# Side-chain changes in a minibinder against a Rhodococcus reductase domain

A methionine sits near the middle of this site, with a cluster of arginines to one side and a hydrophobic patch to the other. The target was the pyrroline-5-carboxylate reductase catalytic N-terminal domain-containing protein from Rhodococcus sp. LB1, and the binder had 63 residues and two helices. All structures and binding effects here were computed and would need experiments to confirm them.

Target sequence: MQTIAIIGSSMIGESVARLAVAAGYNVIISNSRGPETLTGRADRLGPRVRAATSVDAIRGGDIIVAAVPFSAYEQLPADELAGEIVIDTTNYYPMRDGAHPEVQEAAITTSELVQRHLKDSKVVKALNNQDFMHLLLNAAPEADPERTTLPIAGDDAAAKEAIIESLSTLVFDALDIGPLAESWRSEPNTQLDVHRYVPDLPAGCMSNTSISRRTSAADSNRNL

Starting binder: SKEEIRKMLIMIVFKMLQALEELEFEAEAMKRKGEDAEEAEKMLEIIDKIQDKLYEIFYKLAE

Here is the predicted structure of the unmutated complex.
Amino acid sequence: MQTIAIIGSSMIGESVARLAVAAGYNVIISNSRGPETLTGRADRLGPRVRAATSVDAIRGGDIIVAAVPFSAYEQLPADELAGEIVIDTTNYYPMRDGAHPEVQEAAITTSELVQRHLKDSKVVKALNNQDFMHLLLNAAPEADPERTTLPIAGDDAAAKEAIIESLSTLVFDALDIGPLAESWRSEPNTQLDVHRYVPDLPAGCMSNTSISRRTSAADSNRNL
Amino acid sequence: SKEEIRKMLIMIVFKMLQALEELEFEAEAMKRKGEDAEEAEKMLEIIDKIQDKLYEIFYKLAE
Repeated sequence: MQTIAIIGSSMIGESVARLAVAAGYNVIISNSRGPETLTGRADRLGPRVRAATSVDAIRGGDIIVAAVPFSAYEQLPADELAGEIVIDTTNYYPMRDGAHPEVQEAAITTSELVQRHLKDSKVVKALNNQDFMHLLLNAAPEADPERTTLPIAGDDAAAKEAIIESLSTLVFDALDIGPLAESWRSEPNTQLDVHRYVPDLPAGCMSNTSISRRTSAADSNRNL
Repeated sequence: SKEEIRKMLIMIVFKMLQALEELEFEAEAMKRKGEDAEEAEKMLEIIDKIQDKLYEIFYKLAE
């Protein structure tokens, strides 16, 4: 039985925990405040869920989900995460997360910045392009033959294969969009950014969608 | 209709959860800066309880 460890208690972390439990995973939830702050949440999510410190969650998890605000990525425990597969669910919102010149100038993607901090981890950008509500509603177990397709990006091929398999178990198909350098395509206000106010589309349909005019200048020079 | 009301309630709960996440983010920032850290932790405890109840409501509505 595989175990999913979640660092952070964001709404994305809640949706992943609920979906993972429904799929038969063991789940370990954690945050920066300690497991005593999560006992009510663990009880609500069911007997397959336990609360732990972030370090213990990492040690117990086969796949680690980073469900923290982007601004907190430097607080992720890089040494403990060495060798782990880490799903980066973060989104950069300048008003919330502050200035990050390299990202704002499109010199580096947000996930490349996360990977630089987690230098010995296998970072995969995934689960960032839909909000909590859409992830749960789109995963409904009506055996829908047209599963929602989620983009993934990463530099380690074996890590991407593991995430593709895990997403399939969570009832999602995956579209590998390339290395972390290409992960900007699923960042906020881009073609693959599917939030509450944007219709959910099969992965193939997204290749025909116009790029948002709110993307950075570097993004305007990259064709889809 | 009954289904339209249900979808409206789901959206309201989702918006409440979004607002609580913003409040949680600001309270965490207060803790990291050391500004009224004890009060910020008390706020976070209250936010946790409200979030748990809203998730319960959301899941019941989404069934």

The binder's first helix initially lay along target Met11, while the second faced target Arg33, Arg41, Arg44 and Glu14. Both reached the patch around target Phe132 and Met133. The starting binder served as the first lead.

## E21Q + D52N

E21Q + D52N was predicted to be favorable for binding. Binder Gln21 kept the glutamate's hydrogen bond to the target Met11 backbone and its packing there, and also reached target Ser10. Binder Asn52 traded the aspartate's salt bridges with target Arg41 and Arg44 for a hydrogen bond to Arg44.

Elsewhere, binder Glu24 gained a hydrogen bond to target Ser9 and binder Arg32 settled against target Ala72 and Gln75, while binder Ile10 eased off target Met133. A better-seated first helix may explain the gain, though neither change could be credited alone. This design became the current lead.

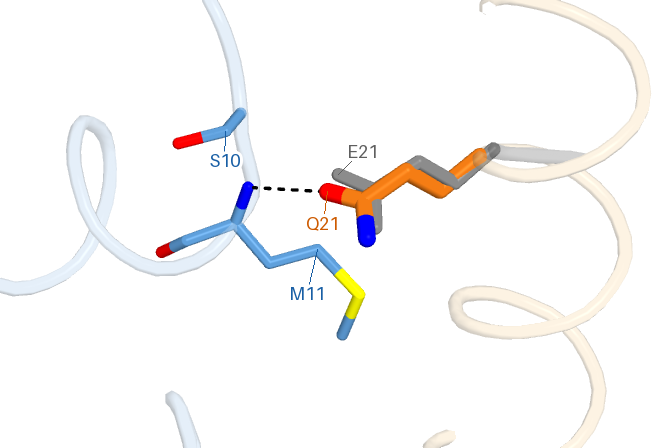
E21Q beside target Ser10 and Met11, with the old side chain gray, the new one orange and target residues blue. The close-ups each come from a single predicted structure, whose polar contacts are dashed; some don't hold up in repeat predictions, and the text doesn't count them.

## A19K + E24Q

Once A19K + E24Q was made, the modelled interaction was strengthened. Binder position 19, in the first helix, had no lasting target contact as alanine or lysine. Binder Gln24 gave up the hydrogen bond to target Ser9 and only grazed Ser9 and Ser10. The contacts did not explain the gain. Both changes were carried into the current lead.

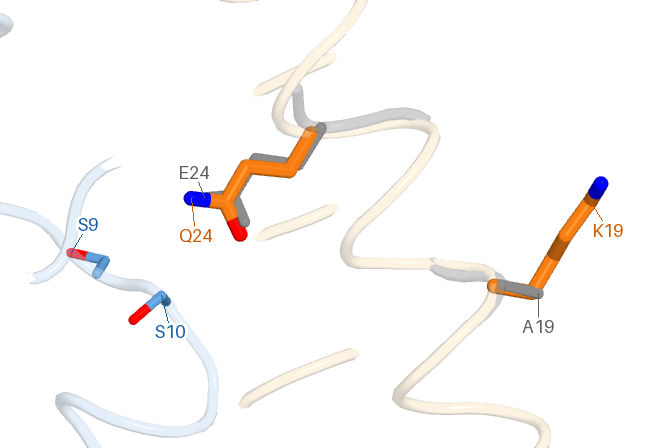
E24Q and A19K, with target Ser9 and Ser10.

## M11D + M43R

M11D + M43R was predicted to be affinity-neutral, and the lead stayed. The binder's own Met11 had rested on target Met133, a contact the short, charged aspartate lost. Binder position 43 made no lasting contact before or after. The methionine pairing appeared dispensable.

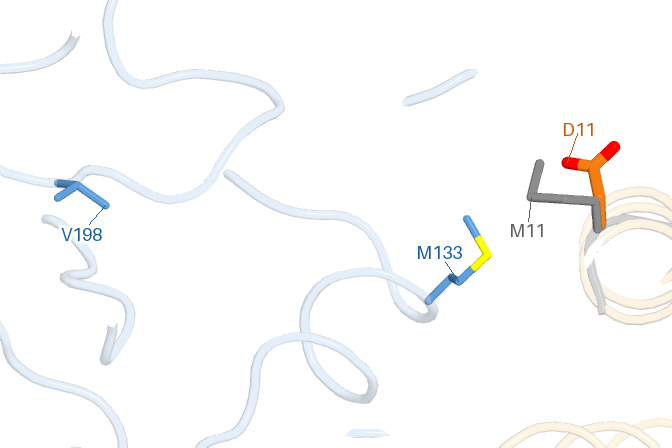
M11D, with target Met133 and Val198.

## I10R + Q21E

The I10R + Q21E variant was predicted to bind about as well as the current lead and was not kept. Binder Ile10 had brushed target Met133, and arginine merely brushed Leu137. Binder Glu21 lost target Ser10 but retained the packing and backbone hydrogen bond at target Met11, suggesting that either acid or amide could fill this role.

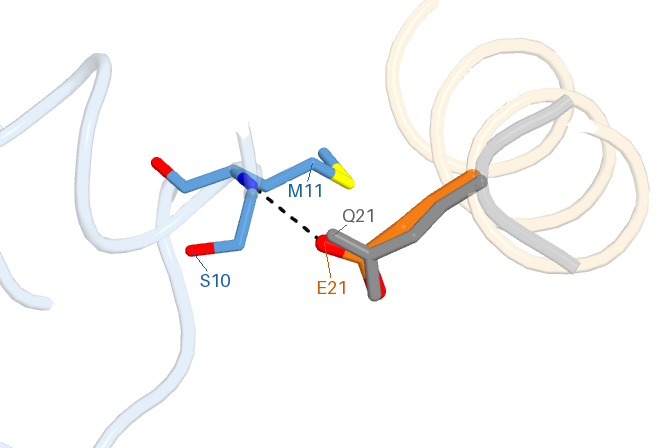
Q21E beside target Ser10 and Met11.

## Q21K + Y55W

Q21K + Y55W made the binder far less potent in prediction, with no reliable pose. Lysine removed the side-chain oxygen with which binder Gln21 could accept a backbone hydrogen bond from target Met11. Tryptophan added bulk where binder Tyr55 had fitted among target Glu14, Arg44 and Phe132. Either could have been responsible.

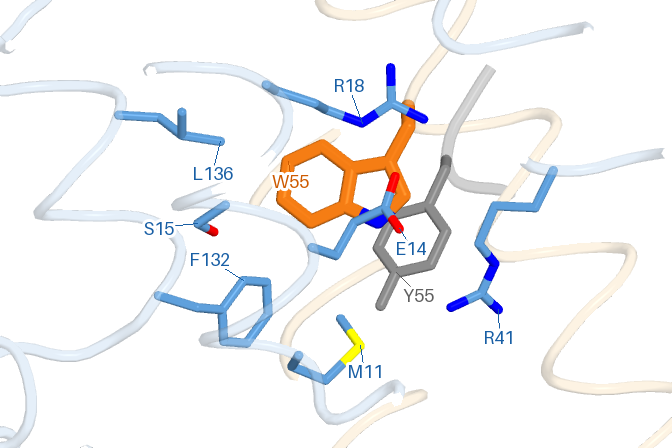
Y55W, with target residues including Glu14, Arg41 and Phe132.

## N52D + E56R

The N52D + E56R variant kept the current lead's predicted strength and did not replace it. Binder Asp52 turned the hydrogen bond with target Arg44 into a salt bridge, and binder position 56 lay against Arg44 despite its reversed charge. Binder Tyr59 also reached Arg44, while binder Gln51 lost its hydrogen bond to target Arg41. These shifts may have offset each other.

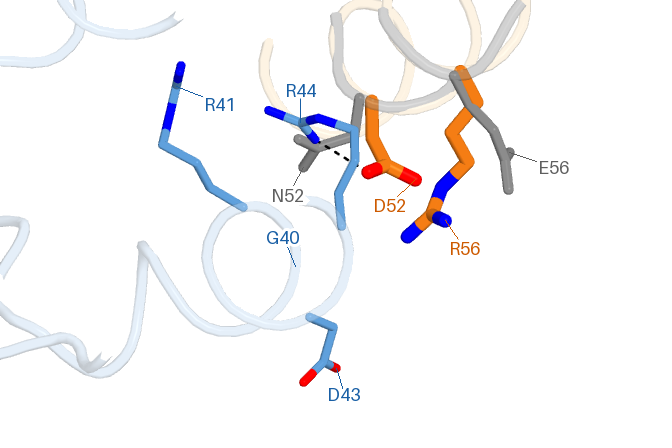
N52D and E56R, with target Gly40, Arg41, Asp43 and Arg44.

## N52D + Y55P

N52D + Y55P was computed to be strongly unfavorable for binding. Binder Asp52 left target Arg44 for Gly40. Binder Pro55 touched target Met11 and Arg44 but lost the tyrosine's contacts with Glu14 and Phe132, and binder Phe14 and Gln18 slipped off target Met11. Since Asp52 had just been tolerated, the likelier cause was proline, which removed the ring and tends to distort helices.

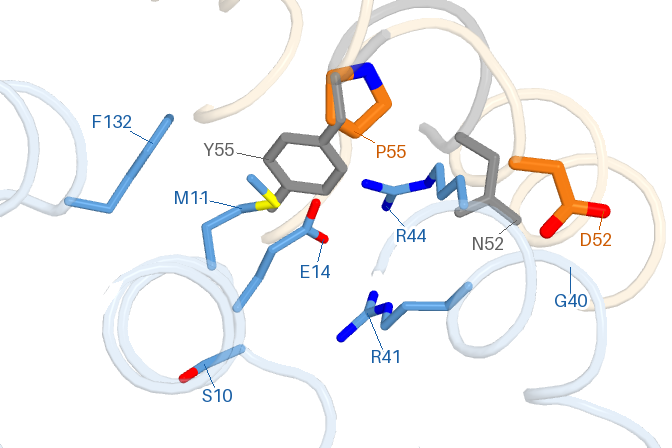
Y55P and N52D, with target residues including Glu14, Gly40, Arg44 and Phe132.

## Q21M + F25N

Once Q21M + F25N was made, the predicted interaction was severely undermined, and the binder could not be placed with confidence. Methionine could not reproduce binder Gln21's hydrogen bond to the target backbone. Asparagine offered much less surface than binder Phe25 had laid against target Ser10, Pro69 and Arg96. The effects could not be separated.

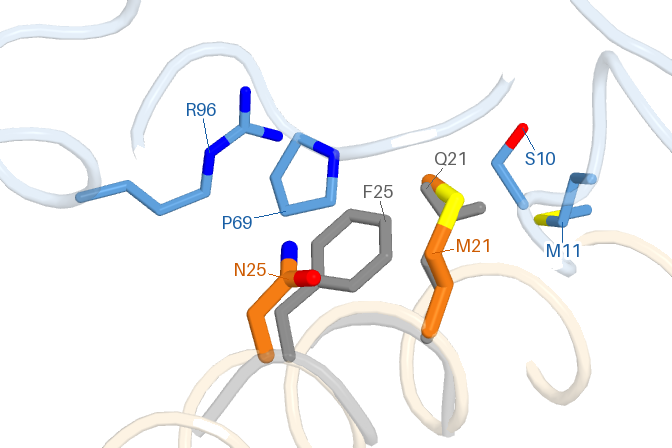
F25N and Q21M laid onto the earlier design's pose, with target Ser10, Met11, Pro69 and Arg96.

## E28D + F58H

E28D + F58H was predicted to reduce affinity sharply and gave no dependable pose. Binder Glu28 had only skimmed target Pro69, whereas binder Phe58 had rested on target Phe132 and Met133. A smaller, polar histidine on that hydrophobic patch seemed the more probable cause.

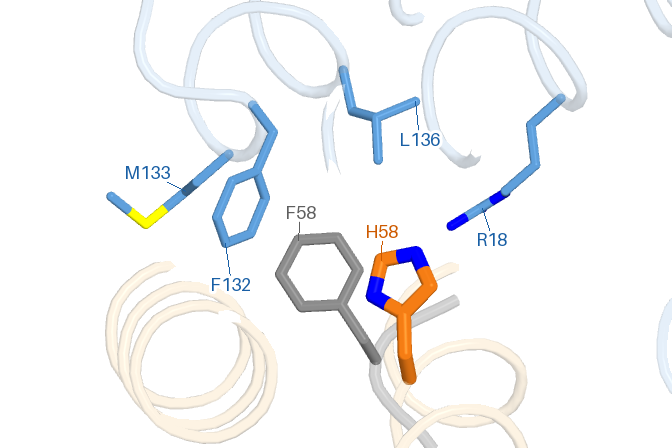
F58H, with target Arg18, Phe132, Met133 and Leu136.

## F14L + E56K

The F14L + E56K variant was predicted to bind far worse, and its placement was uncertain. Leucine replaced the binder Phe14 ring that had spanned target Met11, Asp131, Phe132 and Met133. Binder Lys56 put a positive charge near target Arg44, although arginine had been tolerated there. Poorer packing at position 14 was plausible but unproven.

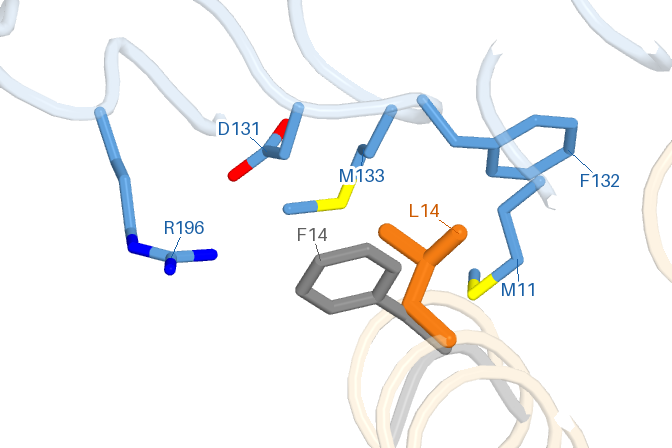
F14L laid onto the earlier design's pose, with target residues including Met11, Phe132 and Met133.

## K7P + F14T

K7P + F14T left the binder about equally potent in prediction, and the lead was unchanged. Binder position 7 stayed clear of the target. Binder Thr14 only grazed target Met11, Phe132 and Met133, while binder Ile10 moved onto Met133, perhaps compensating. The ring at position 14 was thus not always required, and size alone could not explain the leucine result.

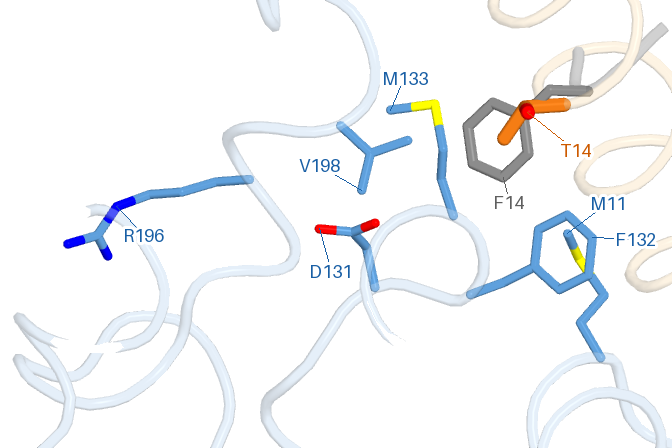
F14T, with target residues including Met11, Asp131, Phe132 and Met133.

## K31R + R32T

The K31R + R32T variant matched the current lead's modelled strength and was not adopted. Binder Lys31 had sat near the similarly charged target Arg33, and arginine lay against it, as guanidinium groups can. Binder Thr32 lost target Ala72 and scarcely reached Gln75. This end of the first helix appeared forgiving.

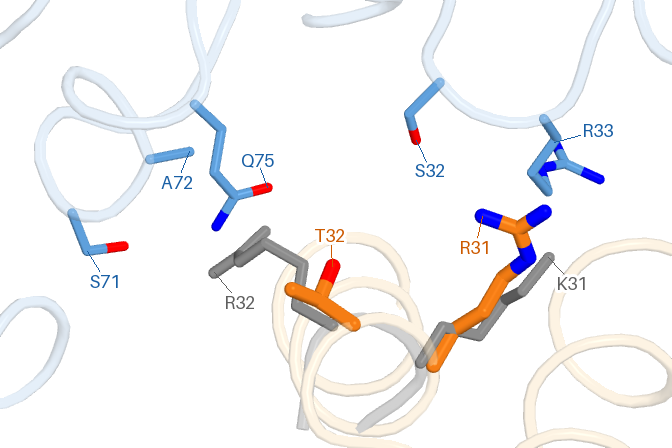
R32T and K31R, with target residues including Arg33, Ala72 and Gln75.

## Q21V + E63N

Q21V + E63N was predicted to be highly unfavorable for binding, with no credible pose. Binder Glu63, at the chain's end, had made no lasting contact. Suspicion therefore fell on binder Val21, whose short, nonpolar side chain could not hydrogen-bond to the target Met11 backbone.

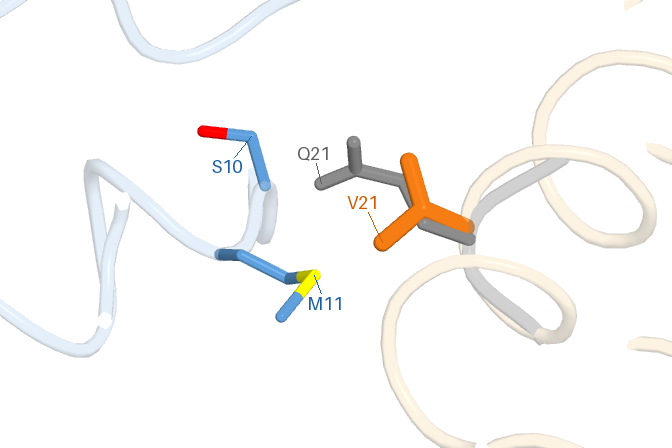
Q21V laid onto the earlier design's pose, with target Ser10 and Met11.

## Q51N + E56H

Once Q51N + E56H was made, the computed interaction was weakened. The shorter binder Asn51 lost the hydrogen bond to target Arg41, and both it and binder His56 only brushed Arg44. New contacts from binder Gln24 to the target Ser9 backbone and binder Tyr59 to target Arg44 did not make up for this. The Arg41 bond had been lost harmlessly before, so looser packing at 56 may have contributed.

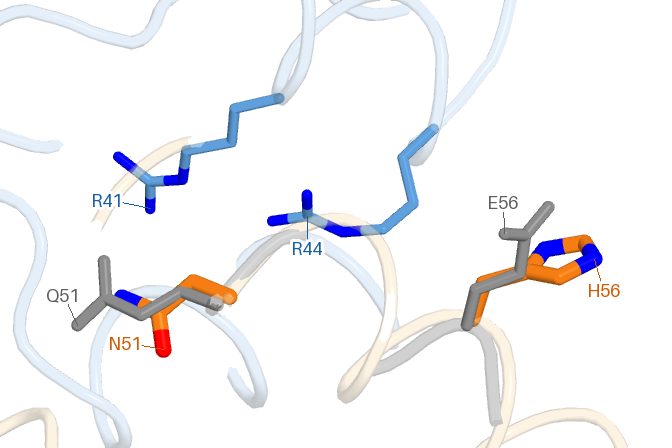
Q51N and E56H, with target Arg41 and Arg44.

## Y55A + A62P

Y55A + A62P was predicted to be strongly affinity-reducing and left the pose unresolved. Alanine stripped away binder Tyr55's reach to target Glu14, Arg44 and Phe132. Binder Ala62 had just touched target Leu137, and proline could have frayed that helix end. Together with the tryptophan and proline variants at 55, this suggested a close fit for tyrosine.

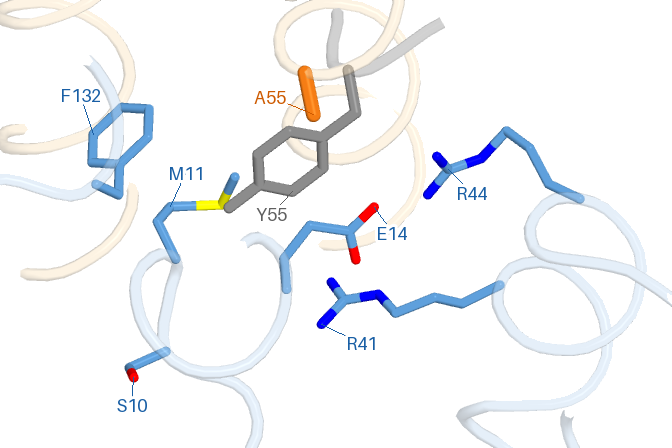
Y55A, with target residues including Glu14, Arg44 and Phe132.

## Q18M + Q21R

The Q18M + Q21R variant was expected to bind much worse, and no trustworthy pose emerged. Both binder glutamines had lain against target Met11. Methionine might still have packed there, but arginine, like lysine, could not accept the backbone hydrogen bond.

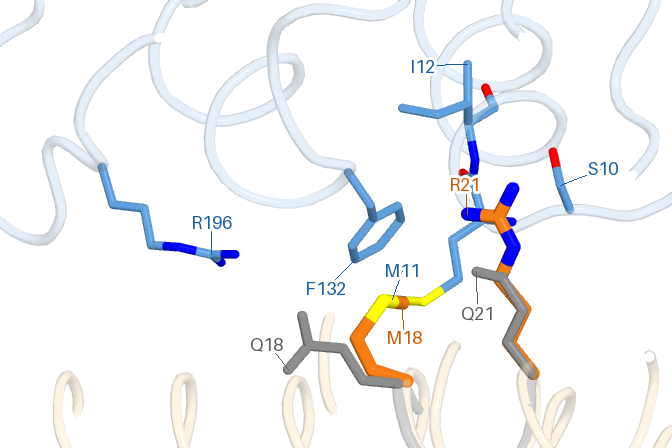
Q21R and Q18M laid onto the earlier design's pose, with target residues including Ser10 and Met11.

## F14V + L44P

F14V + L44P rendered the binder far less potent in prediction. Binder Val14 retained only target Met133. Binder Pro44 still touched target Arg33, as leucine had, but binder Glu41 lost its salt bridge to Arg33 and binder Gln51 its hydrogen bond to target Arg41. With the similarly sized threonine tolerated at 14, distortion of the second helix by proline seemed the likelier explanation.

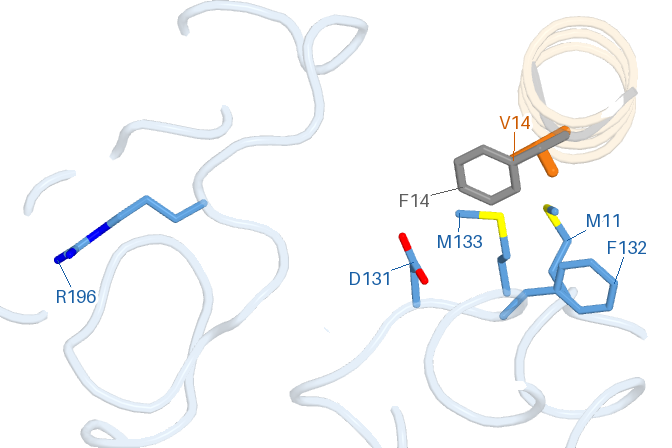
F14V, with target residues including Met11, Phe132 and Met133.

## What the predictions favor at this site

The best design carried A19K + E21Q + E24Q + D52N. It had a confidently modelled interface and was predicted to bind far better than the start.

Final binder: SKEEIRKMLIMIVFKMLQKLQELQFEAEAMKRKGEDAEEAEKMLEIIDKIQNKLYEIFYKLAE

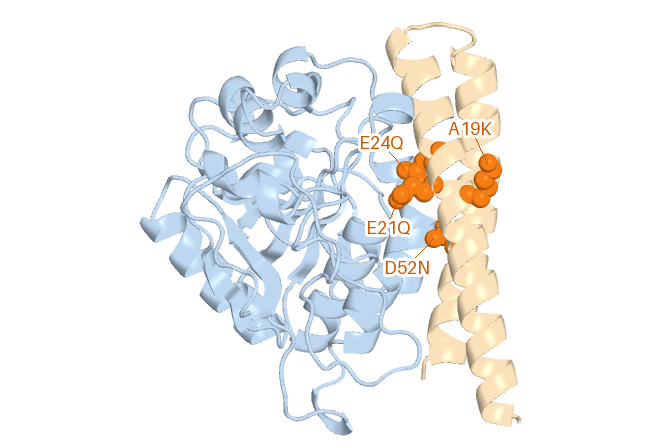
The final complex, with the target pale blue, the binder pale orange and side chains that differ from the start as orange spheres.

The predictions favored glutamine or glutamate at binder position 21, hydrogen-bonded to the target Met11 backbone, and tyrosine at 55, between target Glu14, Arg44 and Phe132. They also supported keeping binder Phe25 on target Pro69 and Arg96, and binder Phe58 on target Phe132 and Met133. Binder Phe14 covered that patch too, though its evidence was mixed.

Facing the target's arginines, the best design used binder Glu41 and Asp48 for salt bridges to Arg33, and binder Gln51 and Asn52 for hydrogen bonds to Arg41 and Arg44. Binder Tyr59 hydrogen-bonded to target Glu14. Positions 41, 48 and 59 were never varied.

The predictions argued against basic or nonpolar residues at binder position 21, replacing Tyr55, small polar residues at 25 or 58, and proline within the second helix. Because every change was made in a pair, these preferences remain inferences.